Q: Polar groups give up water when a binder covers them, so they need new partners, while nonpolar groups need a close fit. How does a nanobody meet both demands at one site on a DJ-1/PfpI domain-containing protein from Bilateria?

The target sequence is: MHVHKRLNPALNPAGFKKRSDFGRGRTSVHPYTKCSSCSCKVNYPLLRLREAGHITFTIGPEQGKVYSSKHGYPCTADYGIDQISVDKLDGLIIPGGWCPDYLRRNKKFVQLVADMVHSGKLVGAICHGPWMLCSAKCIKDRRLTCFVAIKDDVENAGGIYEDSSVVIDGNLVTSRIPSDLPDFSRAVLQVLTLQCQHSKCDMCTGDIKEKL

The starting nanobody is: DVQLVESGGGLVQPGGSLRLSCAASGFTLSNYNTGWFRQAPGKEREFIGAINSSGSILYYAVSEKGRFTISRDNSKNTLYLQMNSLRPEDTAVYYCAADRDIEDILFLLERVNYWGQGTLVTVSS

Backbone model:
Amino acid sequence: MHVHKRLNPALNPAGFKKRSDFGRGRTSVHPYTKCSSCSCKVNYPLLRLREAGHITFTIGPEQGKVYSSKHGYPCTADYGIDQISVDKLDGLIIPGGWCPDYLRRNKKFVQLVADMVHSGKLVGAICHGPWMLCSAKCIKDRRLTCFVAIKDDVENAGGIYEDSSVVIDGNLVTSRIPSDLPDFSRAVLQVLTLQCQHSKCDMCTGDIKEKL
Amino acid sequence: DVQLVESGGGLVQPGGSLRLSCAASGFTLSNYNTGWFRQAPGKEREFIGAINSSGSILYYAVSEKGRFTISRDNSKNTLYLQMNSLRPEDTAVYYCAADRDIEDILFLLERVNYWGQGTLVTVSS
């Protein structure tokens, strides 16, 4: 099973997940209504991760549905929430804008966020995205940042706010505003790389946590 | 000659606070990823947290529960660790570390170019 290192293809034919050196799924949660920078917050991390060789897709309430409001948001959901579980994901990205306000009303999305944080797999959230973390009740004593308008919500949910471009607390990566997107995406990629090295393949699990 | 020198360790009572300093000489900290580690007696060295070269990314180990804060003062070429609500389990030798890879803070978890000598923190009543 275990190959070597660089380009090794850990195949997962029986549903047992094995990290390869390429592409892991990561999900932008969609839908949202238009905001001044919403498309950037969705598309930038998606395209950056695809550029690095990750498999990315969007999740909405219903597969194939185009989500819009009176202001319009032109994103199609690649999968519906009922098709998604933690074992199918290596990471979850929660965009800002109106999207988290809508999604936090849906218990299935809130539960997915909670399960992803609990699993130790990457969870990235930018701008208003941390509202989902508040609803999931998964940030007590965790360090994070957010768009300043929701700082009180994050702190009331038990989070420890820091005003930085990116805050990484284990598997949780958070940022404040669209100008943080380059740092945010770089941090997401770095955490995904560490997560791959912590997989159960002999080459990944032996190198990072045990060598301090 | 490159050197990292920690200071500020000592004896402190449970519930107390302590600020550790790490002064760099022979290089500029803001060109490096820098961070803190600790090693308790009989245990493996443990990562605490780090700050990237530009200062835009803060990284903390999950186990800290928000009690420790990392900061850096570039004008003094010094890295800091503020430790609050200290417990006997925090007793350890604390080390600062630097690695040149300015684009990937996580390389501190794989390798370290420079280590400090360590400063002992003892938390006991």
């Amino acid at each position: 099973m275990h190959v070597h290192k660089r380009l090794n293809p850990a195949l997962n034919p029986a549903g047992f997940k094995k990290r390869s050196d390429f592409g892991r799924g990561r999900t932008s949660v969609h839908p949202y209504t238009k905001c001044s920078s919403c498309s950037c917050k969705v598309n930038y991390p998606l395209l950056r991760l695809r550029e690095a060789g990750h498999i990315t897709f969007t999740i909405g309430p219903e597969q194939g549905k185009v989500y819009s409001s009176k202001h319009g948001y032109p994103c199609t959901a690649d999968y519906g929430i009922d098709q998604i579980s933690v074992d199918k994901l290596d990471g979850l990205i929660i965009p800002g804008g109106w999207c988290p306000d809508y999604l936090r009303r849906n218990k299935k999305f809130v539960q997915l966020v909670a399960d992803m944080v609990h699993s130790g797999k990457l969870v990235g959230a930018i701008c208003h995205g941390p509202w989902m973390l508040c609803s999931a009740k998964c940030i007590k004593d965790r360090r994070l940042t957010c768009f300043v308008a929701i700082k009180d919500d994050v702190e009331n949910a038990g989070g420890i706010y820091e005003d930085s471009s990116v805050v990484i607390d284990g598997n949780l990566v958070t940022s404040r505003i669209p100008s943080d997107l380059p740092d945010f995406s770089r941090a997401v990629l770095q955490v995904l790389t560490l997560q791959c090295q912590h997989s159960k393949c002999d080459m990944c699990t032996g190198d990072i946590k045990e060598k301090l | 000659d490159v050197q990292l020198v920690e200071s500020g360790g000592g004896l402190v009572q449970p519930g107390g606070s302590l600020r550790l300093s790490c002064a760099a000489s022979g290089f500029t900290l803001s060109n490096y990823n820098t961070g803190w580690f600790r090693q308790a007696p009989g245990k493996e060295r443990e990562f605490i947290g780090a700050i990237n070269s530009s200062g835009s990314i803060l990284y903390y180990a999950v186990s800290e529960k928000g009690r420790f804060t990392i900061s850096r003062d570039n004008s003094k070429n010094t890295l800091y660790l503020q430790m609050n609500s200290l417990r006997p389990e925090d007793t350890a030798v604390y080390y600062c570390a630097a690695d040149r890879d300015i684009e990937d803070i996580l390389f501190l978890l794989e390798r370290v170019n420079y280590w400090g000598q360590g400063t002992l923190v003892t938390v006991s009543s």

A: Every structure and binding outcome here is a computed prediction, with no experimental measurement behind it. Numbering runs sequentially along each chain, without an antibody scheme.

In the starting model, the binder's CDR2 residues Ser56 and Leu58 and framework residue Tyr60 form backbone hydrogen bonds along the target's Val166, Ile168 and Gly170. The framework also holds target Arg143, while CDR3 lies against the target helix bearing Gln190 and Leu194. Each variant is compared with the parent sequence, meaning the best design so far.

Q: What happens to binding in the Ser56Lys + Ile105Tyr variant?

A: It likely drops sharply. In the parent sequence, Ser56 hydrogen-bonds to target Val166 and Asp183, and Ile105 in CDR3 grazes target Gln190. The variant has no reliable placement. Either larger side chain might crowd the interface, but their effects cannot be separated.

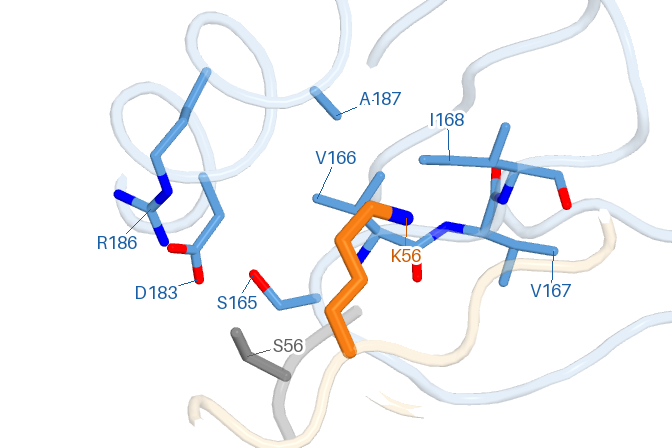
Ser56Lys is overlaid on the parent pose near target Val166, Asp183 and Arg186, with the old side chain gray, the new one orange and target residues blue. In every panel, a dashed line is a polar contact in that particular model; the text counts only contacts that most of the models share.

Q: Is the interaction likely to be reinforced by Leu29Phe + Asp104Asn?

A: Yes, likely greatly reinforced, and this becomes the parent sequence. Position 29 in CDR1 has no consistent target contact with either residue, and position 104 in CDR3 rests against target Gln190 both before and after. Elsewhere, Ser56 loses its hydrogen bond to target Asp183, and binder Ile57 leaves target Ile168. These contacts do not explain the gain. Removing a charge or repacking CDR1 might help, but neither is isolated.

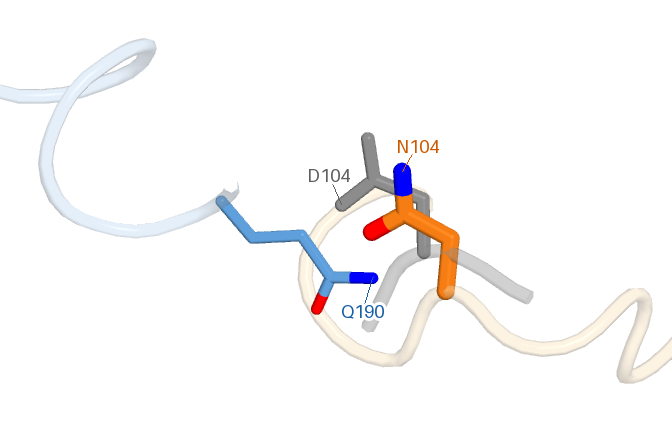
Asp104Asn is shown beside target Gln190.

Q: How would you characterise the effect of Tyr59Glu?

A: Very unfavourable: predicted binding suffers heavily. Tyr59 in CDR2 lies against target Ile168, and with glutamate no dependable complex emerges. A carboxylate is probably a poor neighbour for that hydrocarbon side chain.

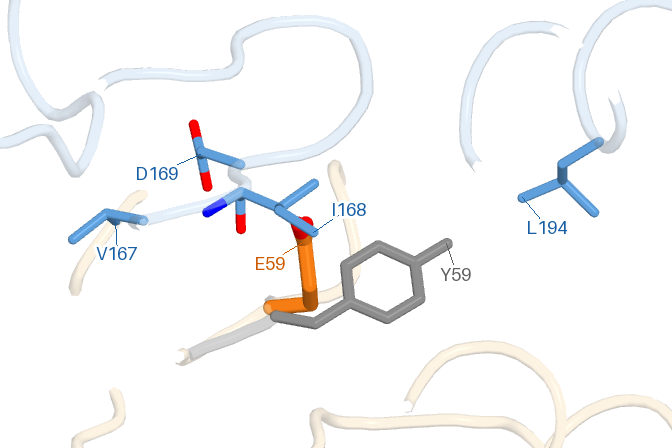
Tyr59Glu is overlaid on the parent pose near target Val167, Ile168, Asp169 and Leu194.

Q: Does Leu109Glu make this nanobody a weaker binder?

A: No, it is predicted to be a stronger one, and the change joins the parent sequence. Leu109 in CDR3 touches target Leu194, whereas glutamate has no lasting target partner. Losing that contact does not account for the improvement, though the position may suit a side chain that is comfortable in water.

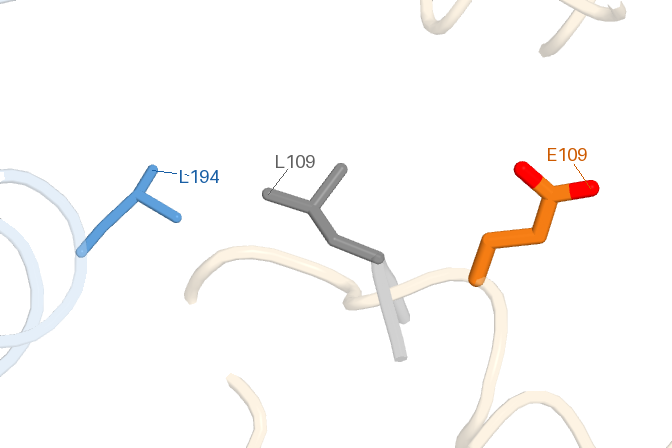
Leu109Glu is shown with target Leu194.

Q: Can you tell me whether Ser56Phe + Leu58Gln damages the interface?

A: Yes, binding likely suffers badly. In the parent sequence, Ser56 pairs its backbone with target Ser165 and Val166. Leu58 does so with target Val166 and Ile168, and also presses against Glu162 and Ser164. The variant's placement is uncertain. Bulk at 56 or polarity at 58 could disturb this pairing.

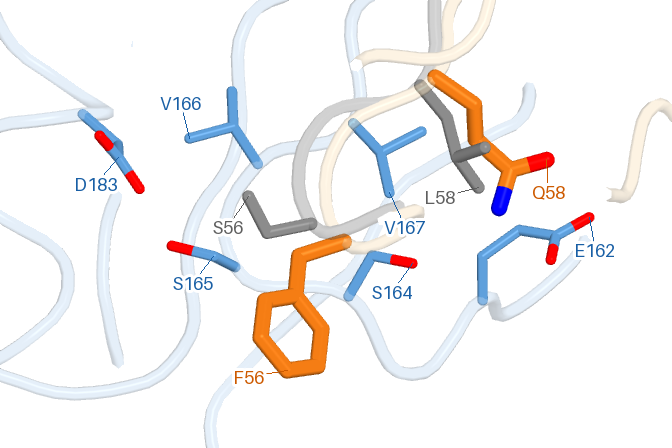
Ser56Phe + Leu58Gln is overlaid on the parent pose near target Glu162, Ser164, Val166 and Asp183.

Q: What happens to binding with Glu103Trp?

A: It likely goes down. Glu103 in CDR3 forms a salt bridge with target Arg186 and a backbone hydrogen bond to target Gln190. Tryptophan keeps the hydrogen bond and leans on the arginine, but that packing apparently cannot replace the charge pair.

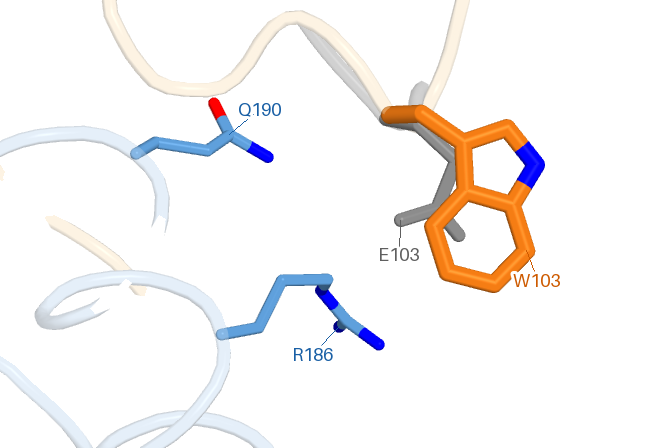
Glu103Trp is shown with target Arg186 and Gln190.

Q: Is Ser56Ile + Leu106Ile likely to reinforce the interaction?

A: No, it likely undermines it severely. Ser56 normally bonds to the target backbone, and Leu106 in CDR3 nestles against target Gln190, Val191 and Leu194. No trustworthy arrangement is found for the variant. Isoleucine branches close to the backbone, which might fit poorly at either position.

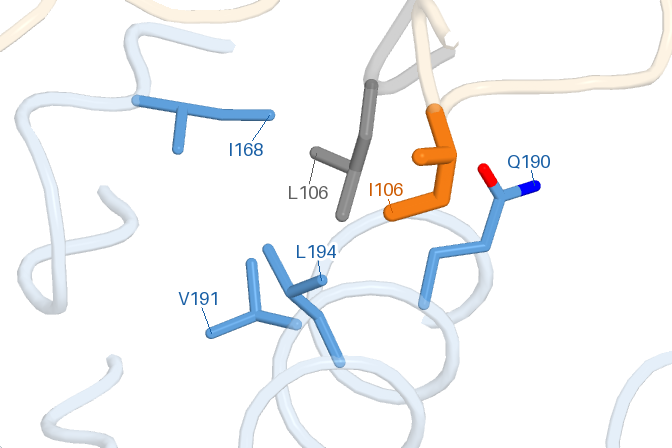
Leu106Ile is overlaid on the parent pose among target Ile168, Gln190, Val191 and Leu194.

Q: What is the effect of Leu58Ile on binding?

A: Neutral: predicted binding is about the same, so the parent sequence keeps leucine. Isoleucine preserves the backbone bonds to target Val166 and Ile168 and the contact with Ser164. It gives up target Glu162, but binder Tyr60 now touches and hydrogen-bonds to that residue, which may compensate.

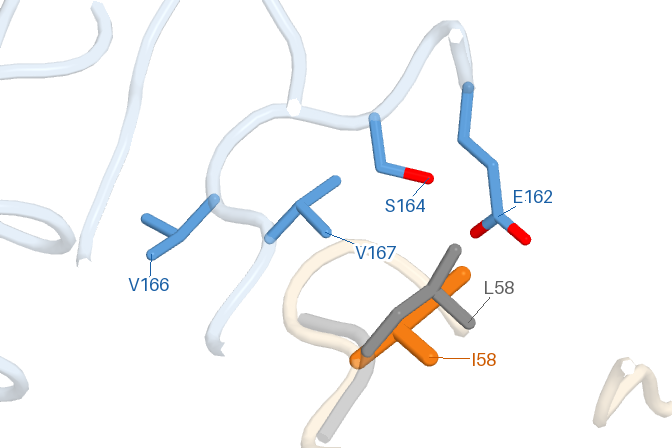
Leu58Ile is shown with target Glu162, Ser164, Val166 and Val167.

Q: Does Leu58Ala make the binder weaker?

A: Yes, much weaker in the prediction, with no well-defined bound position. Alanine has the same backbone groups as leucine but far less reach toward target Glu162 and Ser164. Since isoleucine is tolerated, the backbone pairing probably needs support from a sizeable nonpolar side chain.

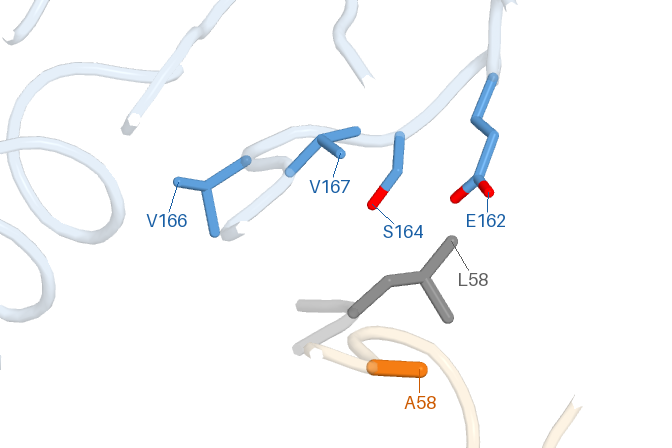
Leu58Ala is shown with target Glu162, Ser164, Val166 and Val167.

Q: Would Ile105Asp damage the interface?

A: Yes, binding likely suffers greatly. In the parent sequence, Ile105 sits against target Arg186 and Gln190, with a backbone hydrogen bond to the latter. Aspartate still hydrogen-bonds to Gln190, and binder Leu106 gains a backbone bond there, but the packing at 105 and Glu103's salt bridge both disappear. The polar contacts seem a poor exchange for those losses.

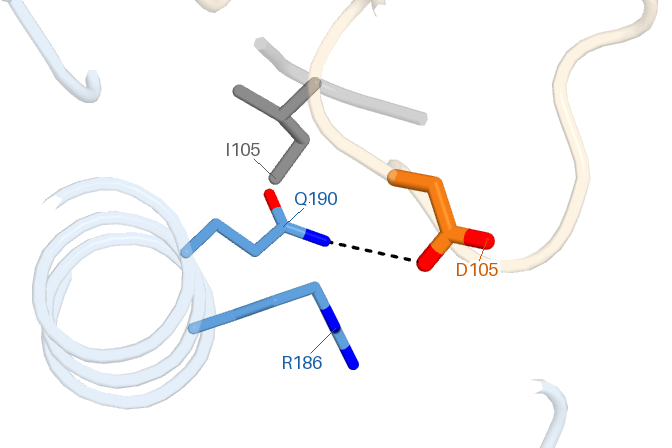
Ile105Asp is shown near target Arg186 and Gln190, with the parent binder overlaid on the variant's pose.

Q: What happens to binding in the Leu58Ile + Glu103Asp variant?

A: It likely falls. Ile58 behaves as it does alone, with binder Tyr60 taking over target Glu162. Asp103 keeps the backbone bond to target Gln190 but loses the salt bridge to Arg186. Because Leu58Ile alone is neutral, the decline points to aspartate, which has the same charge as glutamate but is probably one carbon too short.

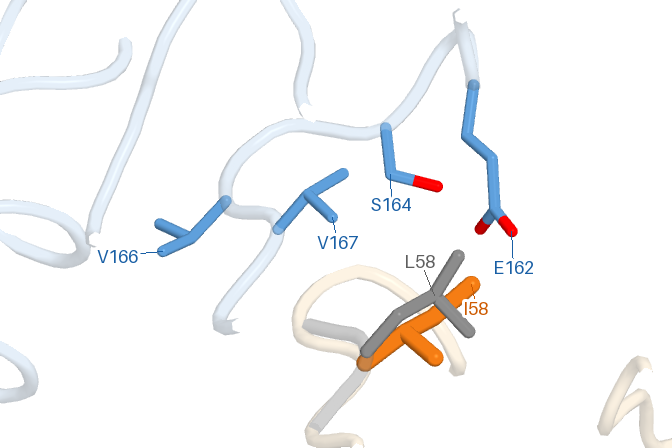
Leu58Ile is shown in this paired variant near target Glu162, Ser164, Val166 and Val167.

Q: Is the interaction likely to be strengthened by Gly55Tyr?

A: No, it is likely much weakened. Gly55 in CDR2 only brushes target Ser164, yet with tyrosine the binder cannot be placed reliably. The ring may lack room, or the loop may need backbone angles that glycine adopts most easily.

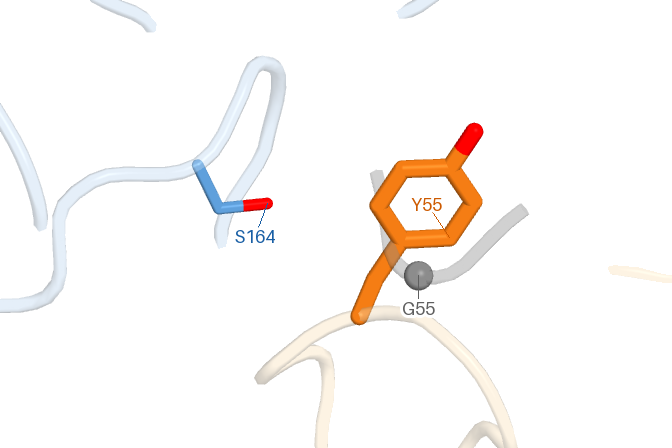
Gly55Tyr is shown beside target Ser164.

Q: How would you characterise Ile57Leu + Tyr59Phe?

A: Strongly unfavourable for predicted binding. Ile57 in CDR2 contacts target Val166 and Asp183, whereas leucine retains only Val166. Phenylalanine at 59 still meets target Ile168. The altered branching or the missing hydroxyl could matter, but the modest contact difference does not clearly explain so large a loss.

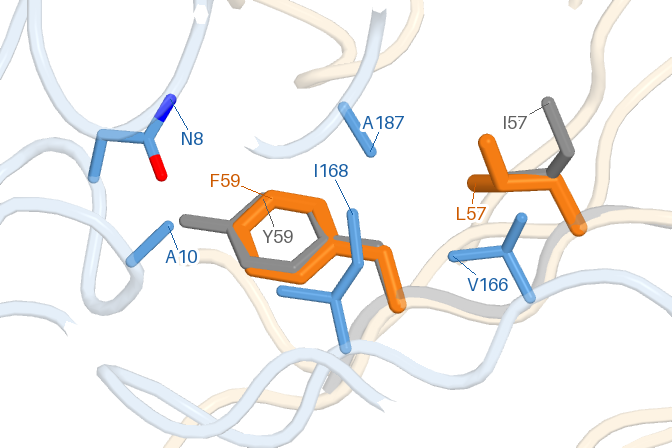
Ile57Leu + Tyr59Phe is shown near target Val166, Ile168 and Ala187, with the parent binder overlaid on the variant's pose.

Q: Does Tyr59Ile make it a weaker binder?

A: No, modelled binding is essentially unchanged, and the parent sequence keeps tyrosine. Isoleucine maintains the contact with target Ile168, although the binder shifts its pose. Set beside the glutamate result, this suggests that nonpolar contact matters more here than an aromatic ring.

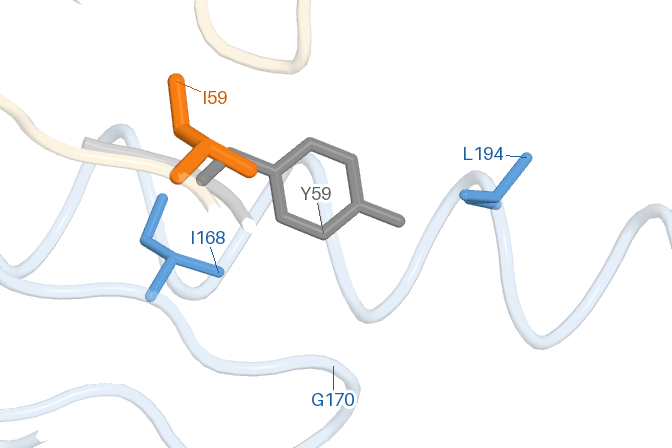
Tyr59Ile is shown with target Ile168, Gly170 and Leu194.

Q: Can you say whether Glu103Tyr + Arg111Trp harms the interface?

A: Yes, binding likely suffers severely. Tyrosine cannot reproduce Glu103's salt bridge with target Arg186, while Arg111 in CDR3 has only a glancing contact with target Lys209 to lose. The variant yields no convincing complex. Losing the bridge fits the other results at 103, but the tryptophan may contribute too.

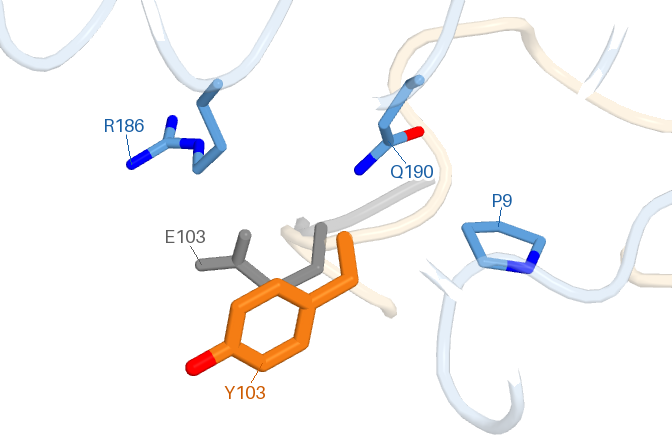
Glu103Tyr is shown with target Pro9, Arg186 and Gln190.

Q: Which design ranks best overall?

A: The one carrying Leu29Phe + Asp104Asn + Leu109Glu. It is predicted to bind far better than the start, and its interface is modelled with confidence.

Its sequence is: DVQLVESGGGLVQPGGSLRLSCAASGFTFSNYNTGWFRQAPGKEREFIGAINSSGSILYYAVSEKGRFTISRDNSKNTLYLQMNSLRPEDTAVYYCAADRDIENILFLEERVNYWGQGTLVTVSS

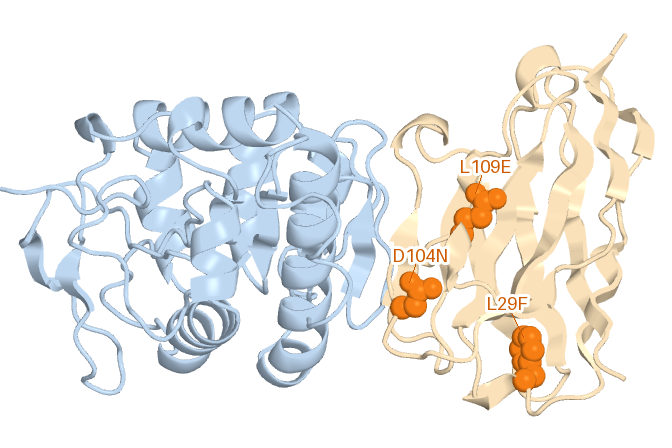
The whole complex is shown with the target pale blue, the binder pale orange and the side chains of Leu29Phe + Asp104Asn + Leu109Glu as orange spheres.

Q: What does this target want from a binder?

A: The predictions favour backbone pairing from binder Ser56, Leu58 and Tyr60 along the target stretch from Ser165 to Gly170, with framework Gly66, Phe68 and Thr69 hydrogen-bonding to target Arg143. On the binder, this goes with glycine at 55, leucine or isoleucine at 58, and tyrosine or isoleucine at 59. Ser56 and Ile57 are sensible to keep, though their replacements appear only in paired changes.

At the target helix, they favour a glutamate at binder position 103 that reaches Arg186, and nonpolar Ile105 and Leu106 around Gln190, with the case for Leu106 resting mainly on its contacts. They also prefer Phe29 and Asn104 as a pair, and Glu109.

They argue against bulk at 55, truncation at 58, negative charge at 59 or 105, and a shorter or aromatic residue at 103. Larger side chains at 56 are suspect as well.